# Reshaping a minibinder interface on a DUF1844 protein

Target, a DUF1844 domain-containing protein from Actinomycetota: MSGTSSDEARDIAEVPAVEVINTVAVHLLSAAAVKCGLADDPESQLDLDEARKLINALAGLVTASAPELGDHHARALRDGLRTVQLAFREASHFPDEPGKGPGEKWTGPVN

Starting binder, 73 residues: SSERQRERIIRFLEWVDRMLESAREYYEEVLERMENDGGGPDPELEREARYLERLIKFLERVRESLEKRLRSA

Predicted complex (target, then binder):
């Protein structure tokens, strides 16, 4: 029995694409929240340059995959995305102009 | 401000709770189907159960981190 990458590849091949996409999106969202300073300790985890990358990736993923995810999954992910976009703005010393923040080229300005 | 930071943590915690509620409800549906339909030979249901177990455990860890942040804020 092998715990190699071959076994992991077979596991992924058996998982519906929507479940893979949702898992990745949830992880991106959680990592972004950490980098925006929303999670506990250590505070060395606050890193807005990293948060921007994660939020941009998340926004693109959700936007591209929304038709496949279905309305309620997509809405849930968009709600989480909005939350971390606002957290990012509040953590920024010099907030981006509306429409220029992370993910906003896909979502539009965040309110 | 410290109050706005707390609001952001609470809003993300609410999001995590909605995701957990949905995942747990579906997980119980999957377990029920496995039990009722002669159970063991449906590998797609078994894979779905494993996926949901992993998702729930991950979200529970995220939730714990957010709660700890609120207590220390």
């Amino acid at each position: 029995m092998s715990g190699t990458s071959s076994d992991e590849a077979r596991d992924i091949a058996e998982v519906p694409a929507v479940e893979v996409i949702n898992t990745v999106a949830v992880h991106l969202l959680s990592a972004a929240a950490v980098k925006c300073g929303l999670a506990d300790d250590p505070e060395s985890q606050l890193d807005l340059d990293e948060a921007r990358k994660l939020i941009n990736a998340l926004a693109g993923l959700v936007t591209a995959s929304a038709p496949e995810l279905g309305d309620h999954h997509a809405r849930a992910l968009r709600d989480g995305l909005r939350t971390v976009q606002l957290a990012f703005r509040e953590a920024s010393h010099f907030p981006d102009e509306p429409g220029k923040g992370p993910g906003e080229k896909w979502t539009g300005p965040v309110n | 401000s410290s109050e706005r930071q707390r609001e952001r943590i609470i809003r993300f915690l609410e999001w995590v709770d909605r995701m957990l509620e949905s995942a747990r409800e579906y997980y119980e549906e999957v377990l029920e189907r496995m039990e009722n339909d002669g159970g063991g030979p449906d590998p797609e249901l078994e894979r779905e159960a494993r996926y949901l177990e992993r998702l729930i455990k991950f979200l529970e860890r995220v939730r714990e981190s957010l709660e700890k942040r609120l207590r220390s804020a």

The binder laid two helices against a largely helical site. The target's Val26, Leu29, Ala33 and Leu38 formed a nonpolar center, with acidic Glu14 and Glu19 toward one end and Asp40 and Glu90 toward the other. All structures and binding outcomes here were predicted from computer models, and none was measured.

Each variant was built on the best design so far, called the reference, and compared with it. Mutations came in pairs, so their individual effects could only be inferred.

## Helix 2 and the center of the site

The first variant combined Y51F and V62F. Binder Tyr51 had rested on target Glu19 and hydrogen-bonded to Asn22, while binder Val62 had only grazed target Ser30. Predicted binding improved, and the variant became the reference. Phe51 lay against target Val15, Glu19 and Thr23, and Phe62 reached Ser30 and Val34. The larger side chain at 62 plausibly filled space that valine had left empty.

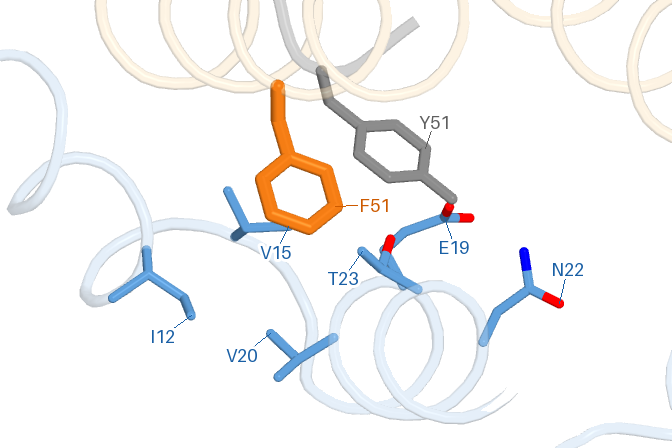
Y51F near target Val15, Glu19, Asn22 and Thr23, with the old side chain gray, the new one orange and target residues blue. Only one of the repeated predictions is pictured each time, with dashes for its possible hydrogen bonds; the text follows the consensus of the predictions, so the two can differ.

I9Y and L55A changed binder Ile9, which touched target Leu38, and binder Leu55, which touched target Val26. Predicted binding was greatly reduced, and no reliable complex emerged. Tyrosine may have crowded a snug contact, or alanine may have been too short to cover Val26.

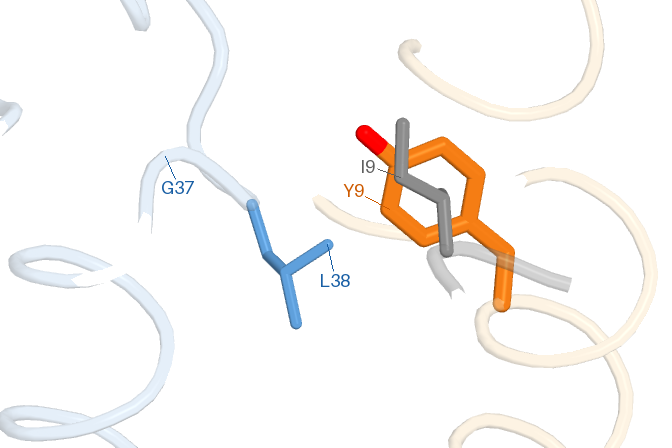
I9Y beside target Gly37 and Leu38.

Next came F58Y with L59M. Binder Phe58 had covered target Val26, His27 and Ser30, and binder Leu59 also met Val26. The pair sharply reduced predicted binding. Tyr58 kept those neighbors and hydrogen-bonded to Ser30, but Met59 hardly reached Val26. The pose shifted, and binder Trp15 lost its contact with Val26 too. A new hydrogen bond apparently could not offset looser central packing.

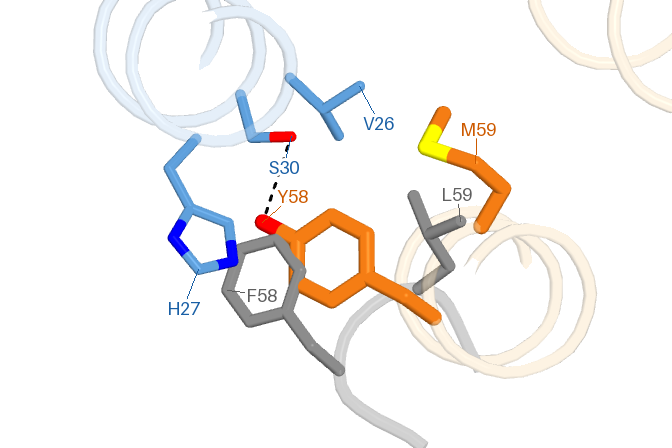
F58Y and L59M around target Val26, His27 and Ser30.

## The flanks of the site

R8K was paired with F51I. Binder Arg8 had lain along target Leu86 and Ala87 and formed a salt bridge with Glu90; binder Phe51 sat on target Val15, Glu19 and Thr23. A large reduction in predicted binding followed, with no dependable pose. Isoleucine is nonpolar too, but may have been a poor substitute for a broad, flat ring.

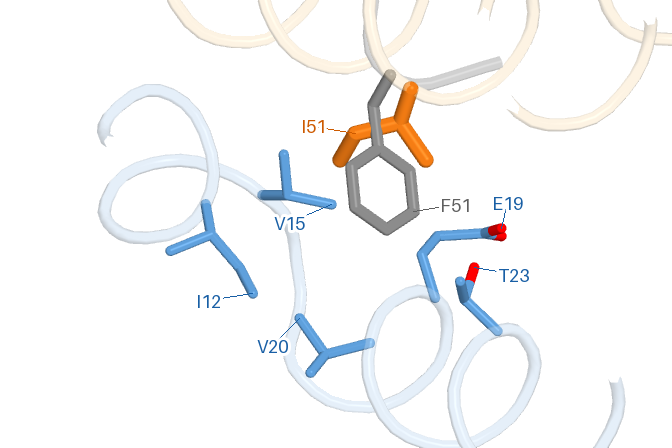
F51I overlaid on the reference pose, near target Val15, Glu19 and Thr23.

R8K was also tried with R54L, which replaced a binder arginine salt-bridged to target Asp11. Predicted binding was again greatly reduced, and the binder could not be placed with confidence. The shared mutation cast suspicion on Lys8, which keeps the charge but lacks arginine's reach and flat, hydrogen-bonding tip. It was never tested alone, however.

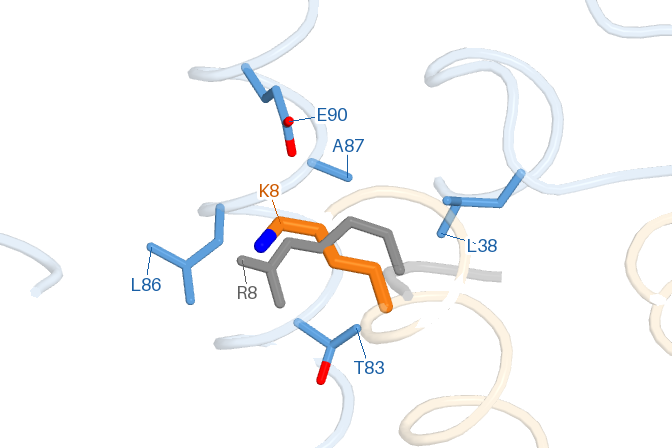
R8K near target Leu86, Ala87 and Glu90.

E48Y and F58Q altered binder Glu48, which brushed target Pro16, and the binder ring over target Val26, His27 and Ser30. This variant showed much reduced predicted binding and no convincing pose. Flexible, polar glutamine may have covered that surface poorly, although Tyr48 could also have contributed.

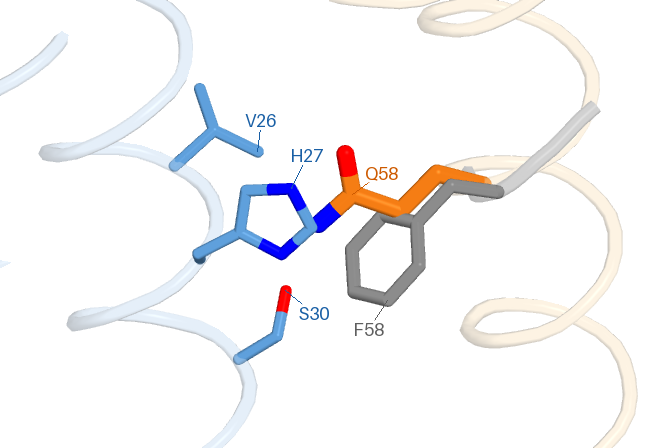
F58Q facing target Val26, His27 and Ser30.

E48D shortened the same glutamate, while L66F replaced a binder leucine lying against target Leu38 and Ala39. Predicted binding was heavily reduced, leaving no trustworthy model of the complex. Since Glu48 had made so little contact, crowding of the target loop by Phe66 seemed the likelier cause.

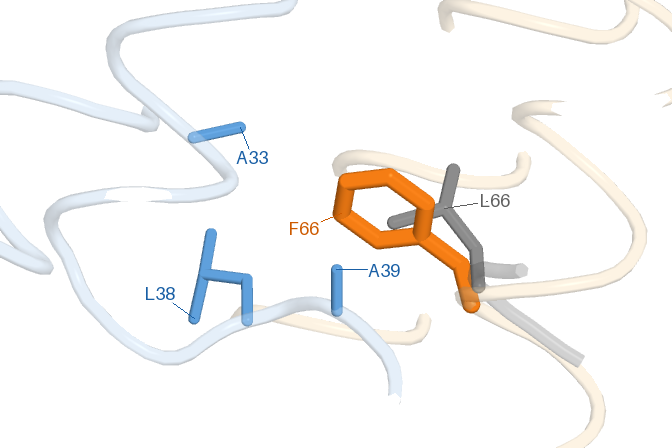
L66F beside target Ala33, Leu38 and Ala39.

## The acidic patch

R47I and E48R changed adjacent binder residues: Arg47, which touched target Glu14, and Glu48, at the edge of target Pro16. The result was improved predicted binding, and both mutations were carried forward. Ile47 rested against target Asp11 and Glu14, while Arg48 lay on Pro16 and formed a salt bridge with Glu19. Elsewhere, binder Tyr26 gained a hydrogen bond to target His73. Removing a negative charge from this acidic neighborhood probably helped.

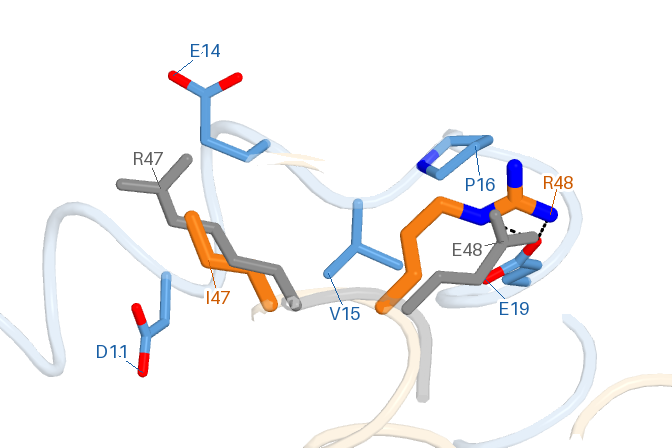
R47I and E48R among target Asp11, Glu14, Pro16 and Glu19.

Y26F and R48P then replaced the binder residues bonded to target His73 and Glu19, respectively. Predicted binding was reduced. Phe26 touched Glu19 instead of His73, and Pro48 merely skimmed target Glu14 and Val15. Both polar links were gone, and proline, which lacks a backbone NH, may also have strained helix 2.

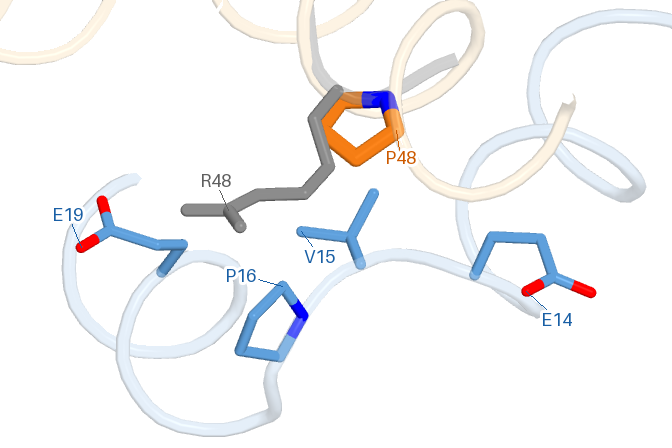
R48P near target Glu14, Val15, Pro16 and Glu19.

## Around the target's Leu38 loop

F12N was combined with R69Y. Binder Phe12 had nestled among target Leu29, Ser30, Ala33, Leu38, Thr83 and Val84. Binder Arg69 had hydrogen-bonded to the backbone of target Gly37 and stretched along Leu38, Ala39, Asp40 and Pro42. The mutations greatly reduced predicted binding, and no credible pose remained. Asparagine would put a polar group in a mostly nonpolar pocket, while tyrosine would lose the positive charge near Asp40.

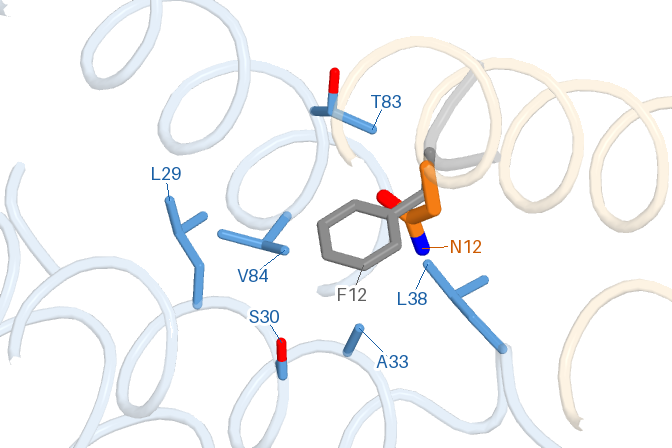
F12N overlaid on the reference pose, among target Leu29, Ala33, Leu38, Thr83 and Val84.

L55V and R69L shortened the binder side chains against target Val26 and the Gly37 loop. Here too, predicted binding was far lower and the pose uncertain. Valine has less reach than leucine and suits helices less well, and a leucine side chain at 69 can neither donate a hydrogen bond nor supply a charge. Either could have been responsible.

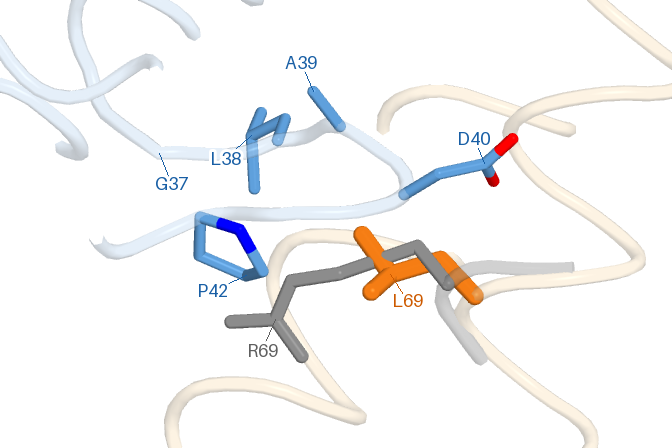
R69L along target Gly37, Leu38, Ala39, Asp40 and Pro42.

F12L and F58H exchanged two binder phenylalanines, one in the pocket by target Leu38 and one over target Val26, His27 and Ser30. Predicted binding improved, making this the new reference. Leu12 touched only target Leu38 and Thr83, while His58 sat against His27 and hydrogen-bonded to Ser30. Binder Leu55 now also reached target Thr23, and binder Phe62 traded target Val34 for Ala33. Smaller side chains may have let the helices settle better. The Ser30 bond alone was an unlikely explanation, since Tyr58 had formed one too.

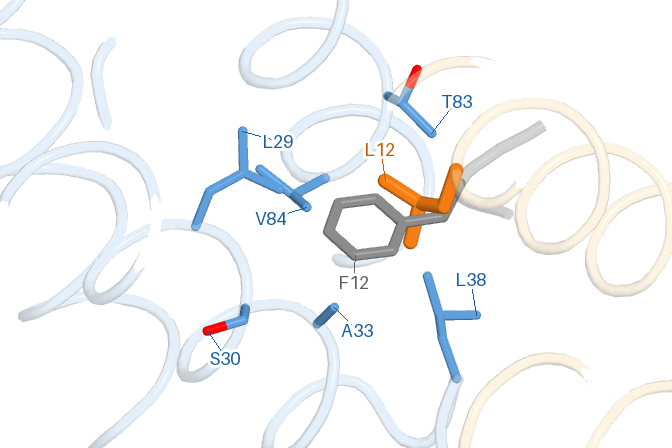
F12L among target Leu29, Ala33, Leu38, Thr83 and Val84.

F51Y and R69K followed. Binder Phe51 now lay on target Val15, Val20 and Thr23, and binder Arg69 still bonded to the target's Gly37 backbone. Predicted binding was essentially unchanged, so the reference stayed. Tyr51 kept the ring's contacts and added target Ile12. Lys69 lost the hydrogen bond but lay along Leu38, Ala39 and Asp40, while binder Gln5 bonded to Gly37. An aromatic ring at 51 and a long, positive side chain at 69 appeared sufficient, which also hinted that Phe62 had driven the first variant's gain.

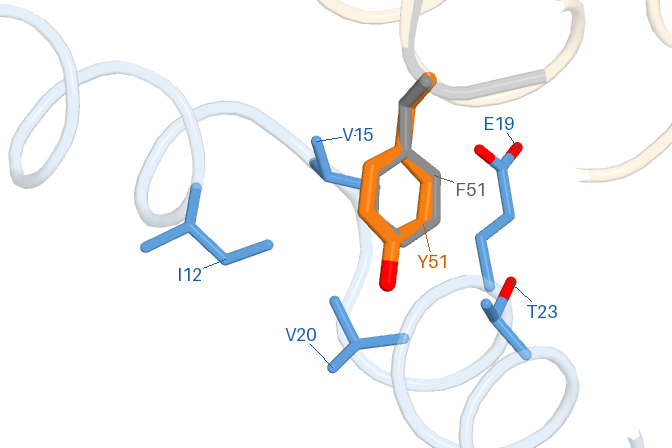
F51Y near target Ile12, Val15, Val20 and Thr23.

## Helix 1 and the rim

W15F came with P43R. Binder Trp15 had touched target Val26, Leu29 and Gly80 and hydrogen-bonded to the Ala76 backbone; binder Pro43 had no stable contact. There was no appreciable change in predicted binding. Phe15 met target Leu29, Ala76 and Leu77, and Arg43 only grazed target Arg10. Binder Met19 moved against target Val26 and His73, perhaps compensating for the smaller ring.

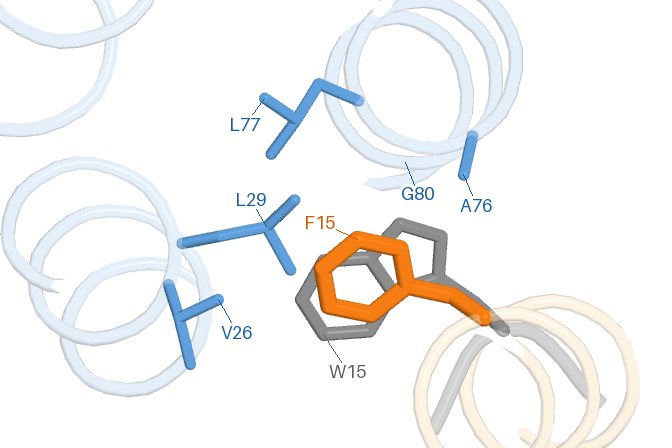
W15F among target Val26, Leu29, Ala76, Leu77 and Gly80.

Y26L and R50L removed binder Tyr26's hydrogen bond to target His73 and binder Arg50's salt bridge to target Asp11. Predicted binding stayed about level. Leu26 touched target Glu19, and Leu50 found no lasting partner. These peripheral links seemed dispensable, pointing toward proline as the problem in the earlier Y26F and R48P variant.

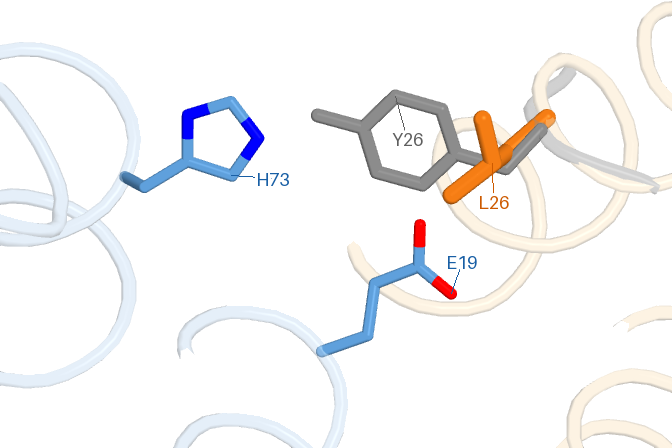
Y26L near target Glu19 and His73.

M19Q and R48Q placed glutamines at binder Met19, loosely adjoining target Asn22, Val26, Ala76 and Leu77, and binder Arg48, salt-bridged to target Glu19. The pair left predicted binding about the same. Gln19 remained marginal, and Gln48 kept the contact with target Pro16 without the salt bridge. A positive charge at 48 was therefore apparently optional.

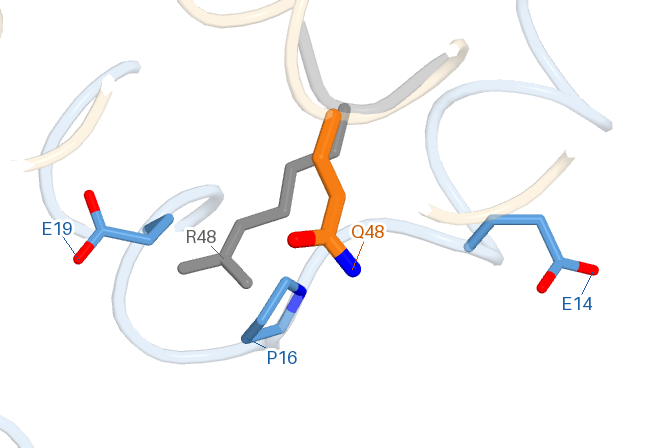
R48Q beside target Glu14, Pro16 and Glu19.

R18W was tried with R69K. Binder Arg18 had touched target Ala76 and paired with Asp79, while binder Arg69 followed the target's Gly37 loop. Predicted binding was effectively unchanged. Trp18 spread over target His72, His73 and Ala76, possibly making up for the lost salt bridge, and Lys69 again lay along Leu38, Ala39 and Asp40.

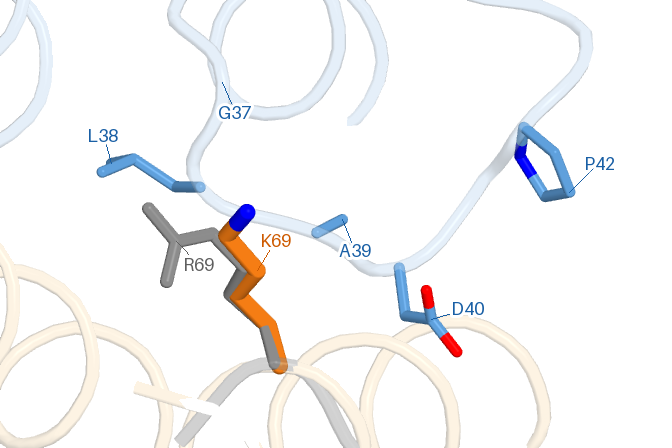
R69K along target Gly37, Leu38, Ala39, Asp40 and Pro42.

## What the target wants from a binder

The best design carried F12L, R47I, E48R, Y51F, F58H and V62F. Its modeled interface was confident, and its predicted binding was greatly improved over the start.

Its sequence: SSERQRERIIRLLEWVDRMLESAREYYEEVLERMENDGGGPDPELEIRARFLERLIKHLERFRESLEKRLRSA

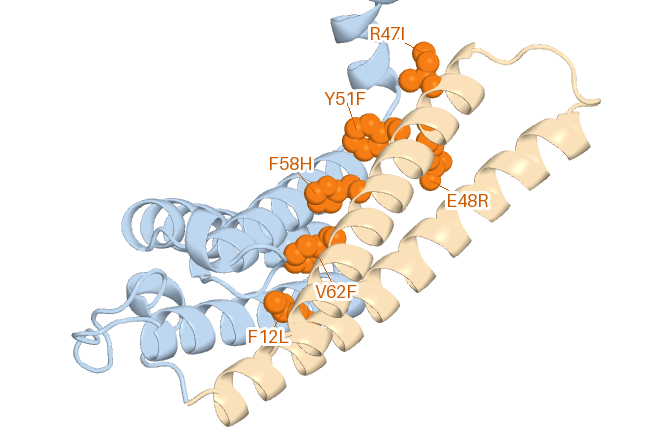
The final complex, with the target pale blue, the binder pale orange and side chains that differ from the start as orange spheres.

The predictions favored a fitted, mostly nonpolar center: binder Ile9 and Leu12 against target Leu38, binder Leu55 and Leu59 over target Val26, and binder Phe62 by target Ser30 and Ala33. Aromatic rings suited binder positions 15 and 51, and histidine at 58, introduced together with Leu12, suited target His27 and Ser30.

Around that center, they favored binder Arg8 facing target Glu90, arginine or lysine at 69 along the loop, and Ile47 with arginine or glutamine at 48 by the acidic patch. Rim positions 18, 26 and 50 tolerated losing their polar links.

The changes to avoid, each judged only as part of a pair, were lysine at 8, bulky rings at 9 or 66, asparagine at 12, a shorter side chain at 55, and an uncharged residue at 69. Proline or an acid at 48, isoleucine at 51, and tyrosine or glutamine at 58 also looked unfavorable in the predictions.